The starting design is a 63-residue minibinder that lays two helices against a BrnT family toxin from unclassified Demerecviridae.

Target sequence: MTEARLLANGDIELGQYCLSPHALQRFVERTGQPLEEIFDAIQDAHVDWDYPVKGEADHYAIRSGQMVFICKCVGAMHHIKTAVIAKAKKRRKKA

Starting binder sequence: MIKKLIAILELLAEALKILYRLYEESEDNSEYYKGQIEAIAKLYRQVEKQLEEAKKQQQQQQQ

The predicted pose of the binder on its target:
């Protein structure tokens, strides 16, 4: 959390990631998690190459426990676009 | 926990200062910045409640 900074446009920077205030508010509403848990999850997250990201080449997922964040790489910045709660880490089904 | 919540409140307060300045300077994007300000205000109130709860719990355990 001590790594959080503000950008000149009002977005919040967490290490290599950034997100808008509106995105943060949506994440709290959608996940039901307190804001500090969301910050911790982003800081602890690891890339999840196995998580399906809908057909967009410059988007990827990061995961911390039950929280998955969809990110977009724009130049050197990694923008967190959305958050999803997985109930528990579900094993992929063979289909 | 309490130190982390205070740091978050400080971050949100700084974000409000930036967003109010952008809102005042904006001619075409004022609704965008107003929406961002409202988002931060909601988050601020939520963290304030969380901080108050954490302080009560810490005070009870320090007896």
């Amino acid at each position: 959390m001590t790594e959080a900074r503000l950008l000149a446009n009002g977005d919040i920077e967490l290490g290599q990631y950034c997100l808008s205030p509106h995105a943060l508010q949506r994440f709290v509403e959608r996940t039901g998690q307190p804001l500090e848990e969301i910050f911790d999850a982003i800081q602890d997250a690891h890339v999840d190459w196995d998580y399906p990201v809908k057909g967009e080449a410059d988007h990827y997922a990061i995961r911390s426990g039950q929280m998955v964040f969809i990110c977009k790489c724009v130049g050197a910045m990694h923008h967190i676009k959305t958050a999803v709660i997985a109930k528990a880490k579900k094993r992929r089904k063979k289909a | 926990m309490i130190k982390k919540l205070i740091a978050i409140l400080e971050l949100l307060a700084e974000a409000l200062k930036i967003l109010y300045r952008l809102y005042e300077e904006s001619e075409d994007n004022s609704e965008y910045y107003k929406g961002q300000i409202e988002a931060i205000a909601k988050l601020y109130r939520q963290v304030e409640k969380q901080l108050e709860e954490a302080k009560k719990q810490q005070q009870q355990q320090q007896q």

On the binder's first helix, K4 forms a salt bridge with target D40, while I8, L11 and L12 cover a patch that includes target L35 and F39. Binder L11, E14, A15 and I18 surround target L6. On the second helix, Q36, A39, I40, K42 and L43 follow the target helix running from P21 to V28, and V47 meets target L35.

All structures and binding effects here are computed predictions, and none is an experimental finding. Each variant is made from the incumbent, the best design so far, and compared with it. Substitutions are always in the binder.

## K42I

Problem: Binder K42, on the second helix, rests against target Q25. Does K42I impair binding?

Solution: No, it improves predicted binding, and the variant becomes the incumbent. I42 keeps the contact with target Q25. A compact hydrophobic side chain may cover that spot with less loss of flexibility than lysine.

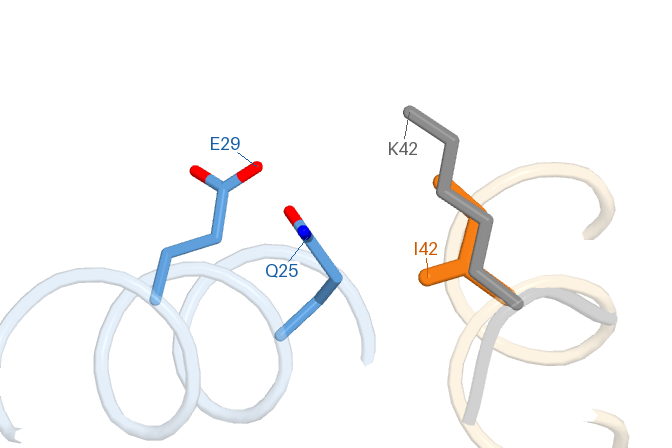
K42I is shown beside target Q25 and E29, with the old side chain gray, the new one orange and target residues blue. Dashes in these pictures mark polar contacts in a single prediction; the description keeps to bonds found in a majority of the models.

## I18Q and L43I

Problem: Binder I18 touches target L6, and binder L43 sits among target L24, Q25, V28 and L35. Is I18Q with L43I beneficial, detrimental or neutral?

Solution: Strongly detrimental, by prediction, so the incumbent stays. Q18 keeps target L6 and hydrogen-bonds to the backbone of target A8, but I43 loses target V28 and binder A15 leaves target L6. New hydrogen bonds apparently cannot repay the lost hydrophobic packing, though either substitution could be responsible.

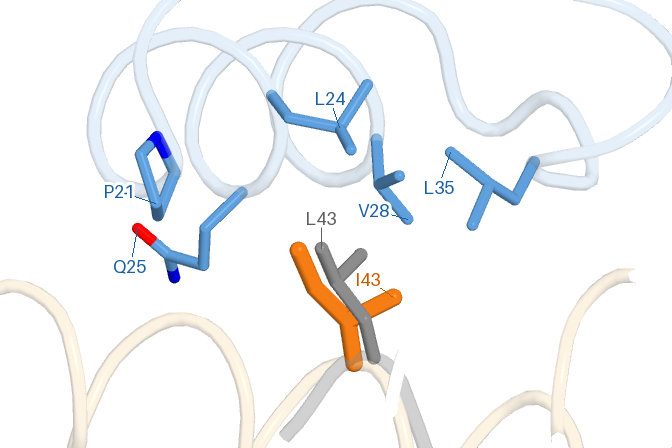
L43I is shown with target P21, L24, Q25, V28 and L35.

## A39K and Q46Y

Problem: Binder A39 nestles against target P21, H22 and Q25, while binder Q46 grazes target V28. What verdict describes the effect of A39K with Q46Y?

Solution: Decline, and the predicted drop is large. The variant has no reliable placement on the target. Lysine may be too long for alanine's niche, but the tyrosine could also contribute.

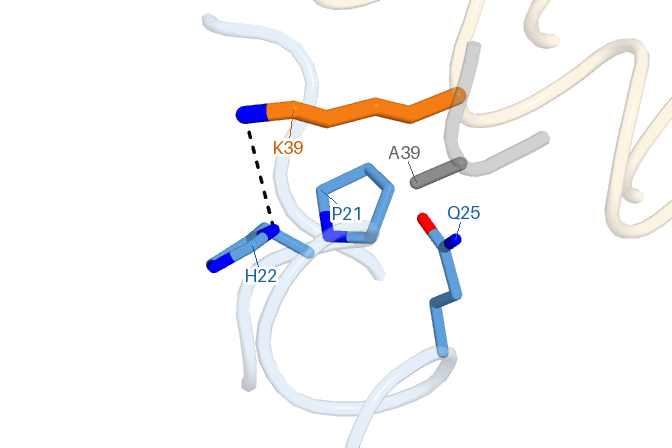
A39K is shown with target P21, H22 and Q25.

## A39G and I42P

Problem: Binder A39 and I42 share target Q25, and A39 also meets target P21 and H22. If A39G and I42P are made, does binding suffer?

Solution: Yes, predicted binding suffers badly. G39 only brushes target Q25, and P42 makes no lasting contact. Glycine removes a packing methyl group and proline a backbone hydrogen-bond donor, so both plausibly unsettle the second helix.

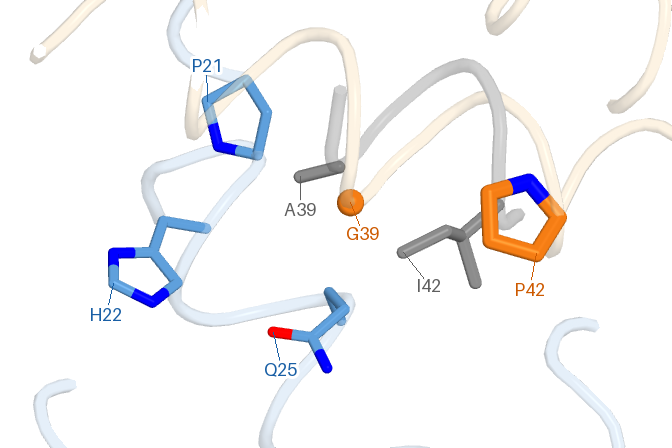
A39G and I42P are shown with target P21, H22 and Q25.

## Y32K and Q50V

Problem: On the second helix, binder Y32 skims target D11, and binder Q50 hydrogen-bonds to target E36. Does Y32K with Q50V impair binding?

Solution: Yes, modelled binding is severely impaired. K32 and V50 make only glancing contact with target H22 and E36, respectively, and binder Q36 loses its hydrogen bond to the target H22 backbone. Valine's side chain cannot hydrogen-bond, so lost polar contacts may explain part of the pair's effect.

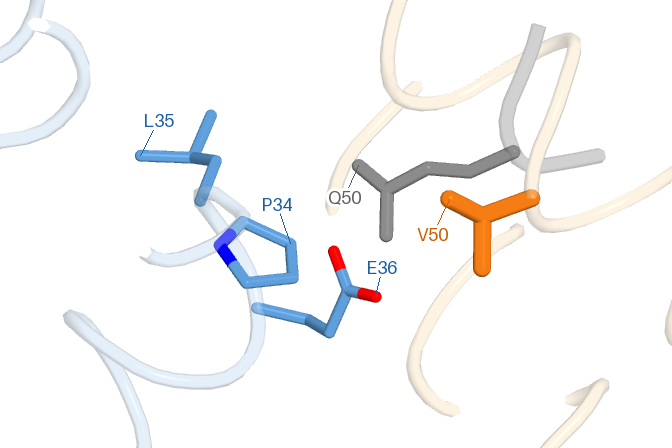
Q50V is shown with target P34, L35 and E36.

## L43A

Problem: Binder L43 fills the space between target L24, Q25, V28 and L35. Which label fits L43A: beneficial, detrimental or neutral?

Solution: Detrimental, with a large predicted loss. No trustworthy bound arrangement emerges. Alanine is probably too short to reach into this largely hydrophobic patch, which suggests that the leucine anchors the second helix.

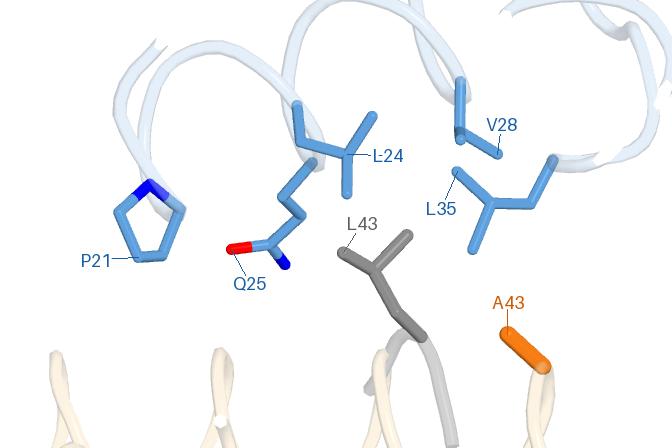
L43A is shown with target P21, L24, Q25, V28 and L35.

## Q36I

Problem: Binder Q36 lies against target P21 and hydrogen-bonds to the backbone of target H22. What does Q36I bring?

Solution: Decline. Predicted binding falls steeply, and the binder's position becomes uncertain. Isoleucine has no amide to offer the target backbone, so the missing hydrogen bond is a likely cause, perhaps along with its branched shape.

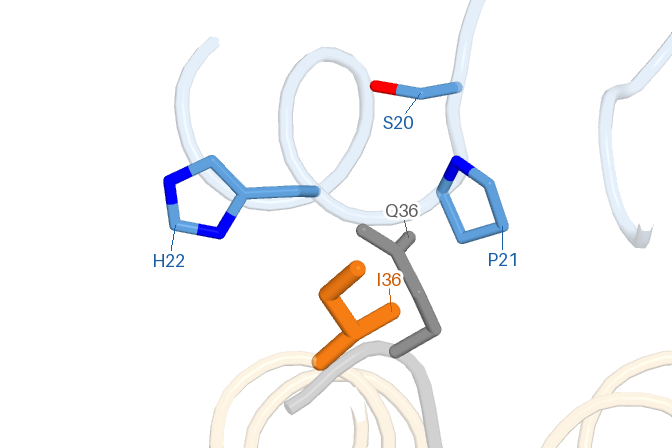
Q36I is shown with target S20, P21 and H22.

## A15F and Y32H

Problem: Binder A15 contacts target L6, and binder Y32 just reaches target D11. Would binding suffer with A15F and Y32H?

Solution: Yes, it is predicted to suffer. F15 spreads over target A4, R5, L6 and I12, and H32 hydrogen-bonds to the target N9 backbone. However, binder L11, L19 and L22 lose target L6, G10 and N9, respectively. The phenyl ring may gain its contacts by displacing its neighbours, although its effect cannot be separated from the histidine's.

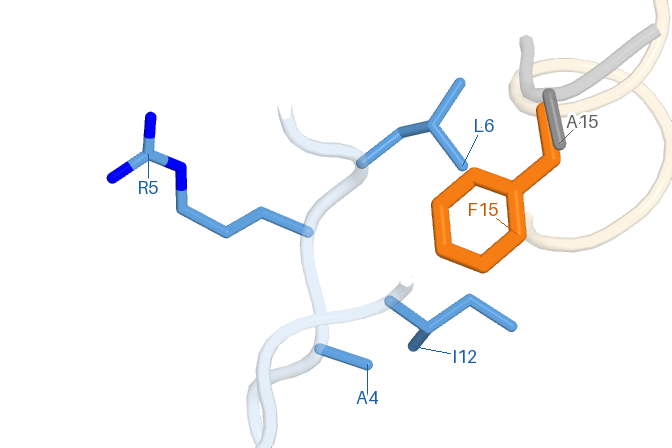
A15F is shown with target A4, R5, L6 and I12.

## I18V and A39I

Problem: Binder I18 leans on target L6, and binder A39 on target P21, H22 and Q25. Do I18V and A39I together impair binding?

Solution: Yes, predicted binding is greatly impaired, and no dependable complex is found. Crowding at binder position 39 is plausible, but so is thinner packing at position 18.

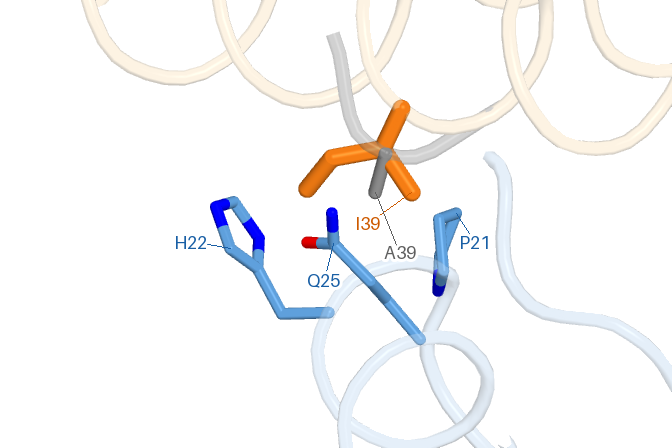
A39I, one of the paired substitutions, is shown with target P21, H22 and Q25.

## A39I

Problem: Binder I18 now stays, and only A39, facing target P21, H22 and Q25, changes. Is A39I beneficial, detrimental or neutral?

Solution: Heavily detrimental in the prediction, again without a reliable placement. A39I is therefore enough to do the damage without I18V. The helices probably approach so closely here that little more than a methyl group fits.

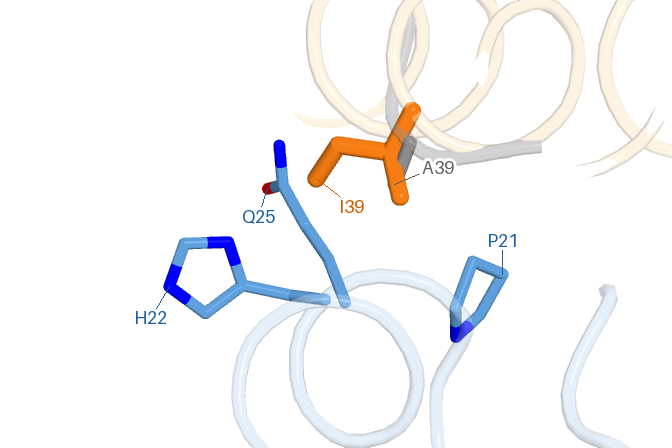
A39I is shown with target P21, H22 and Q25.

## K4R and Q50E

Problem: Binder K4 forms a salt bridge with target D40, and binder Q50 a hydrogen bond with target E36. Which word sums up K4R with Q50E?

Solution: Improvement, as predicted binding goes, and both substitutions join I42 in the incumbent. R4 keeps the salt bridge and adds contact with target M1. E50 sits near the like charge of target E36, which should be unfavourable. Arginine's longer reach may outweigh that cost, but the gain belongs to the pair.

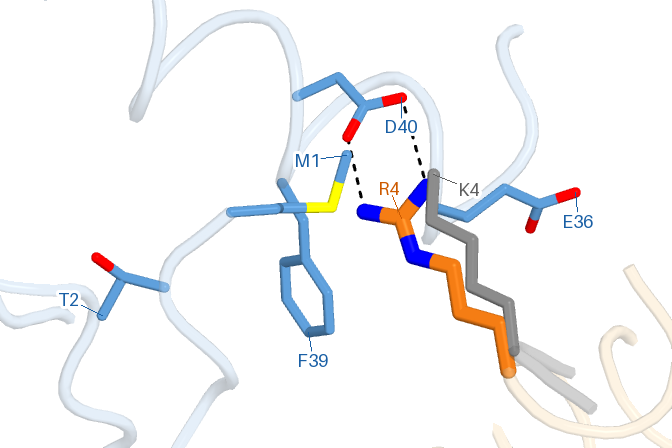
K4R is shown with target M1, T2, E36, F39 and D40.

## L12V

Problem: Binder L12, on the first helix, presses against target L35. If L12V is made, does binding suffer?

Solution: Yes, computed binding suffers. V12 hardly reaches target L35, and although binder I8 picks up that contact, binder Q36 loses its packing against target P21. Valine seems too short for the gap, and it also favours helices less than leucine does.

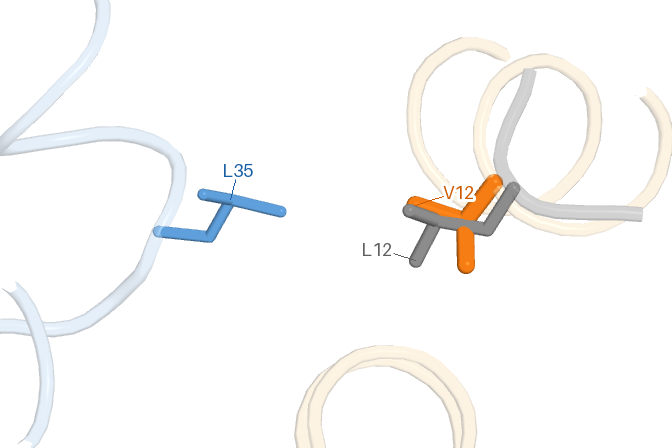
L12V is shown with target L35.

## R4K and R45K

Problem: Binder R4 touches target M1 and pairs with target D40, while binder R45, on the second helix, has no regular partner on the target. Does R4K with R45K impair binding?

Solution: Yes, predicted binding is impaired. K4 retains the salt bridge but trades target M1 for E36, and K45 makes no lasting contact. This fits a preference for arginine at position 4, though neither comparison changes that position alone.

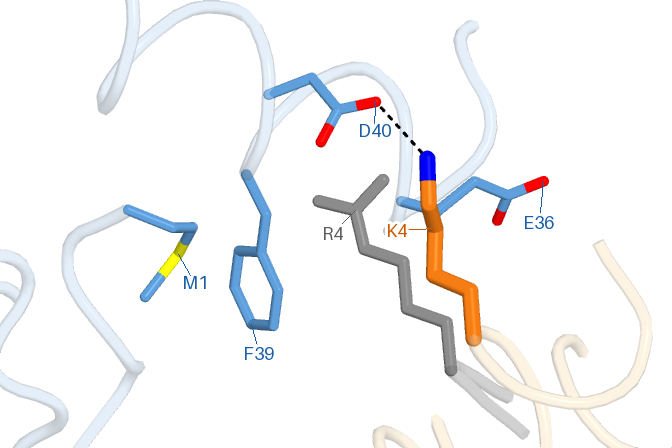
R4K is shown with target M1, E36, F39 and D40.

## I8K and A39D

Problem: Binder I8 lies on target E36 and F39, and binder A39 on target P21, H22 and Q25. Should I8K with A39D be labelled beneficial, detrimental or neutral?

Solution: Detrimental, by a wide predicted margin. The binder cannot be placed with confidence. Both substitutions put charge where nonpolar side chains were packed, and the cost of shedding water at either site could explain the result.

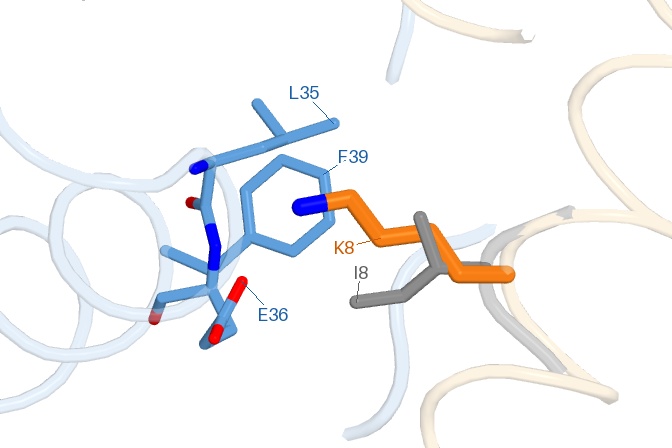
I8K is shown with target L35, E36 and F39, with the variant overlaid on the earlier design's pose.

## I8R and A15V

Problem: Binder I8 contacts target E36 and F39, and binder A15 contacts target L6. What verdict captures I8R with A15V?

Solution: Decline, a sharp one in modelled binding. R8 keeps only target F39, while V15 still meets target L6. Binder R4 gains a salt bridge to target E36, but binder L11, L19 and A39 lose target R5, G10 and P21, respectively. Either larger side chain may nudge the binder out of its seat.

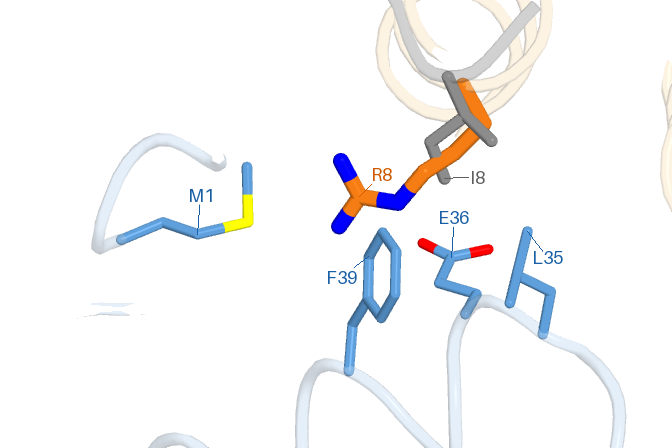
I8R is shown with target M1, L35, E36 and F39.

## I40K and L43M

Problem: Binder I40 rests on target P21, and binder L43 on target L24, Q25 and V28. Would I40K with L43M make binding suffer?

Solution: Yes, it is expected to suffer greatly, and no convincing bound position appears. Burying lysine beside target P21 is a plausible cause, though flexible methionine may also be a poor stand-in for leucine.

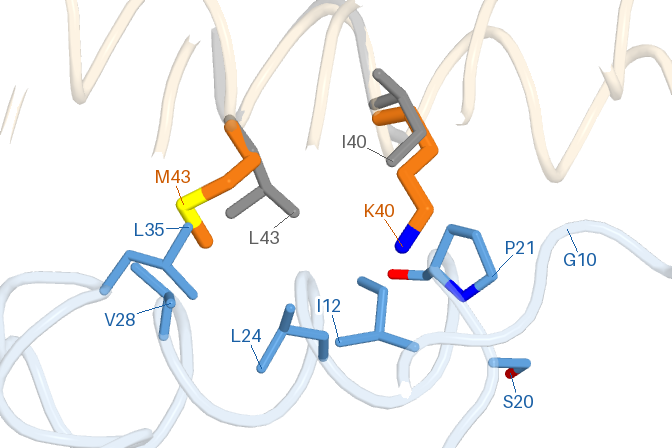
L43M and I40K are overlaid on the earlier design's pose, with target G10, I12, S20, P21, L24, V28 and L35.

## M1S and G35Q

Problem: Neither binder M1, at the chain's start, nor binder G35, in the second helix, holds a consistent target contact. Does M1S with G35Q impair binding?

Solution: No, predicted binding improves, and both substitutions enter the incumbent. Q35 settles against target H22 and S1 brushes target E36, while binder R4 lets go of target M1. The added packing and the removal of a glycine from a helix are reasonable explanations, but the serine may contribute too.

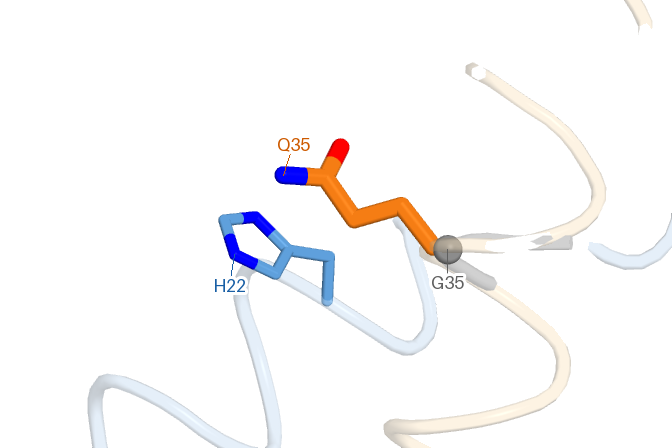
G35Q is shown with target H22.

## N29M

Problem: Binder N29 sits in the loop between the helices, with no persistent target contact. Is N29M beneficial, detrimental or neutral?

Solution: Neutral. Predicted binding is about the same, and the incumbent keeps its asparagine. M29 does not engage the target either, which probably explains the indifference.

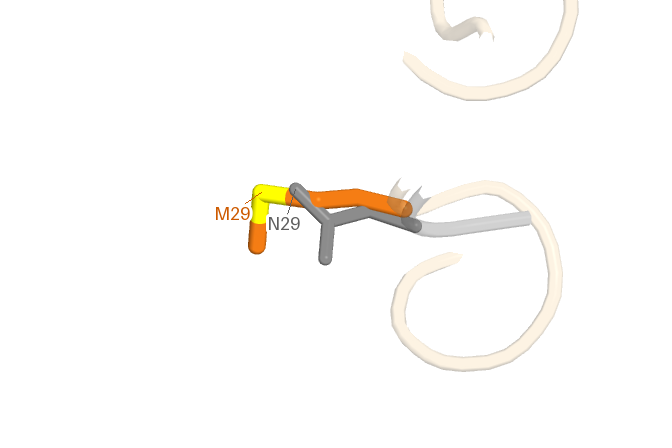
N29M is shown, with no target residue near enough to draw.

## L12A

Problem: In the incumbent, binder L12 touches target L35 only lightly. What follows from L12A?

Solution: Decline, according to the prediction, so leucine stays. A12 has no stable contact with the target. As with valine, a shorter side chain appears to leave a gap, so even this light contact may matter.

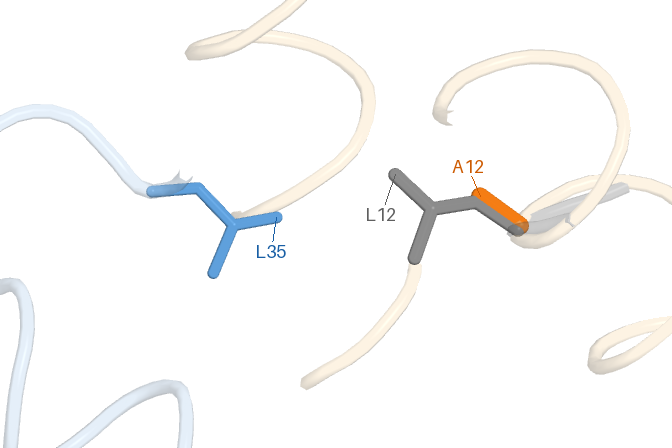
L12A is shown with target L35.

## What the target wants

The best design overall carries M1S, K4R, G35Q, K42I and Q50E. Its predicted binding is far better than the starting design's, and its interface is modelled with confidence.

Final binder sequence: SIKRLIAILELLAEALKILYRLYEESEDNSEYYKQQIEAIAILYRQVEKELEEAKKQQQQQQQ

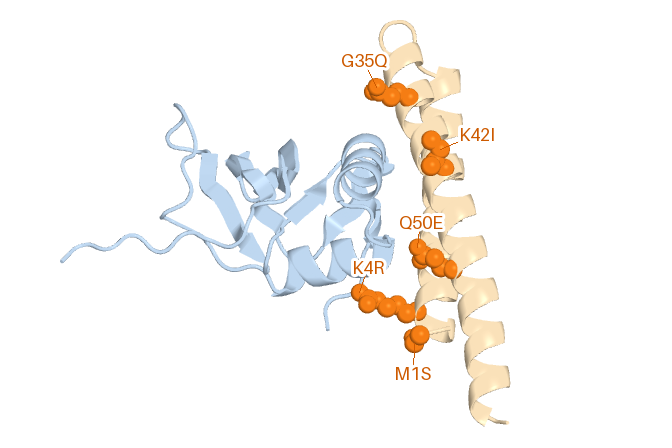
The whole final complex is shown with the target pale blue, the binder pale orange and the side chains that differ from the start as orange spheres.

On the binder's second helix, the predictions favor a close fit to the target helix. Single substitutions give the clearest support: glutamine at 36 to hydrogen-bond to the target H22 backbone, small alanine at 39 against target P21, H22 and Q25, isoleucine over lysine at 42, and a full-length leucine at 43 against target L24, Q25 and V28. Paired substitutions suggest, less firmly, glutamine at 35 beside target H22 and a hydrophobic residue at 40 on target P21.

On the first helix, they favor leucine over shorter side chains at 12, near target L35. Paired substitutions also point toward arginine at 4 facing target D40, nonpolar isoleucine at 8 on target F39, and alanine at 15 with isoleucine at 18 around target L6.

The predictions argue against bulk at binder position 39, shortened leucines at 12 or 43 and, more tentatively, charge at packed nonpolar sites or glycine and proline within the second helix. They favor new contacts that leave the central packing in place.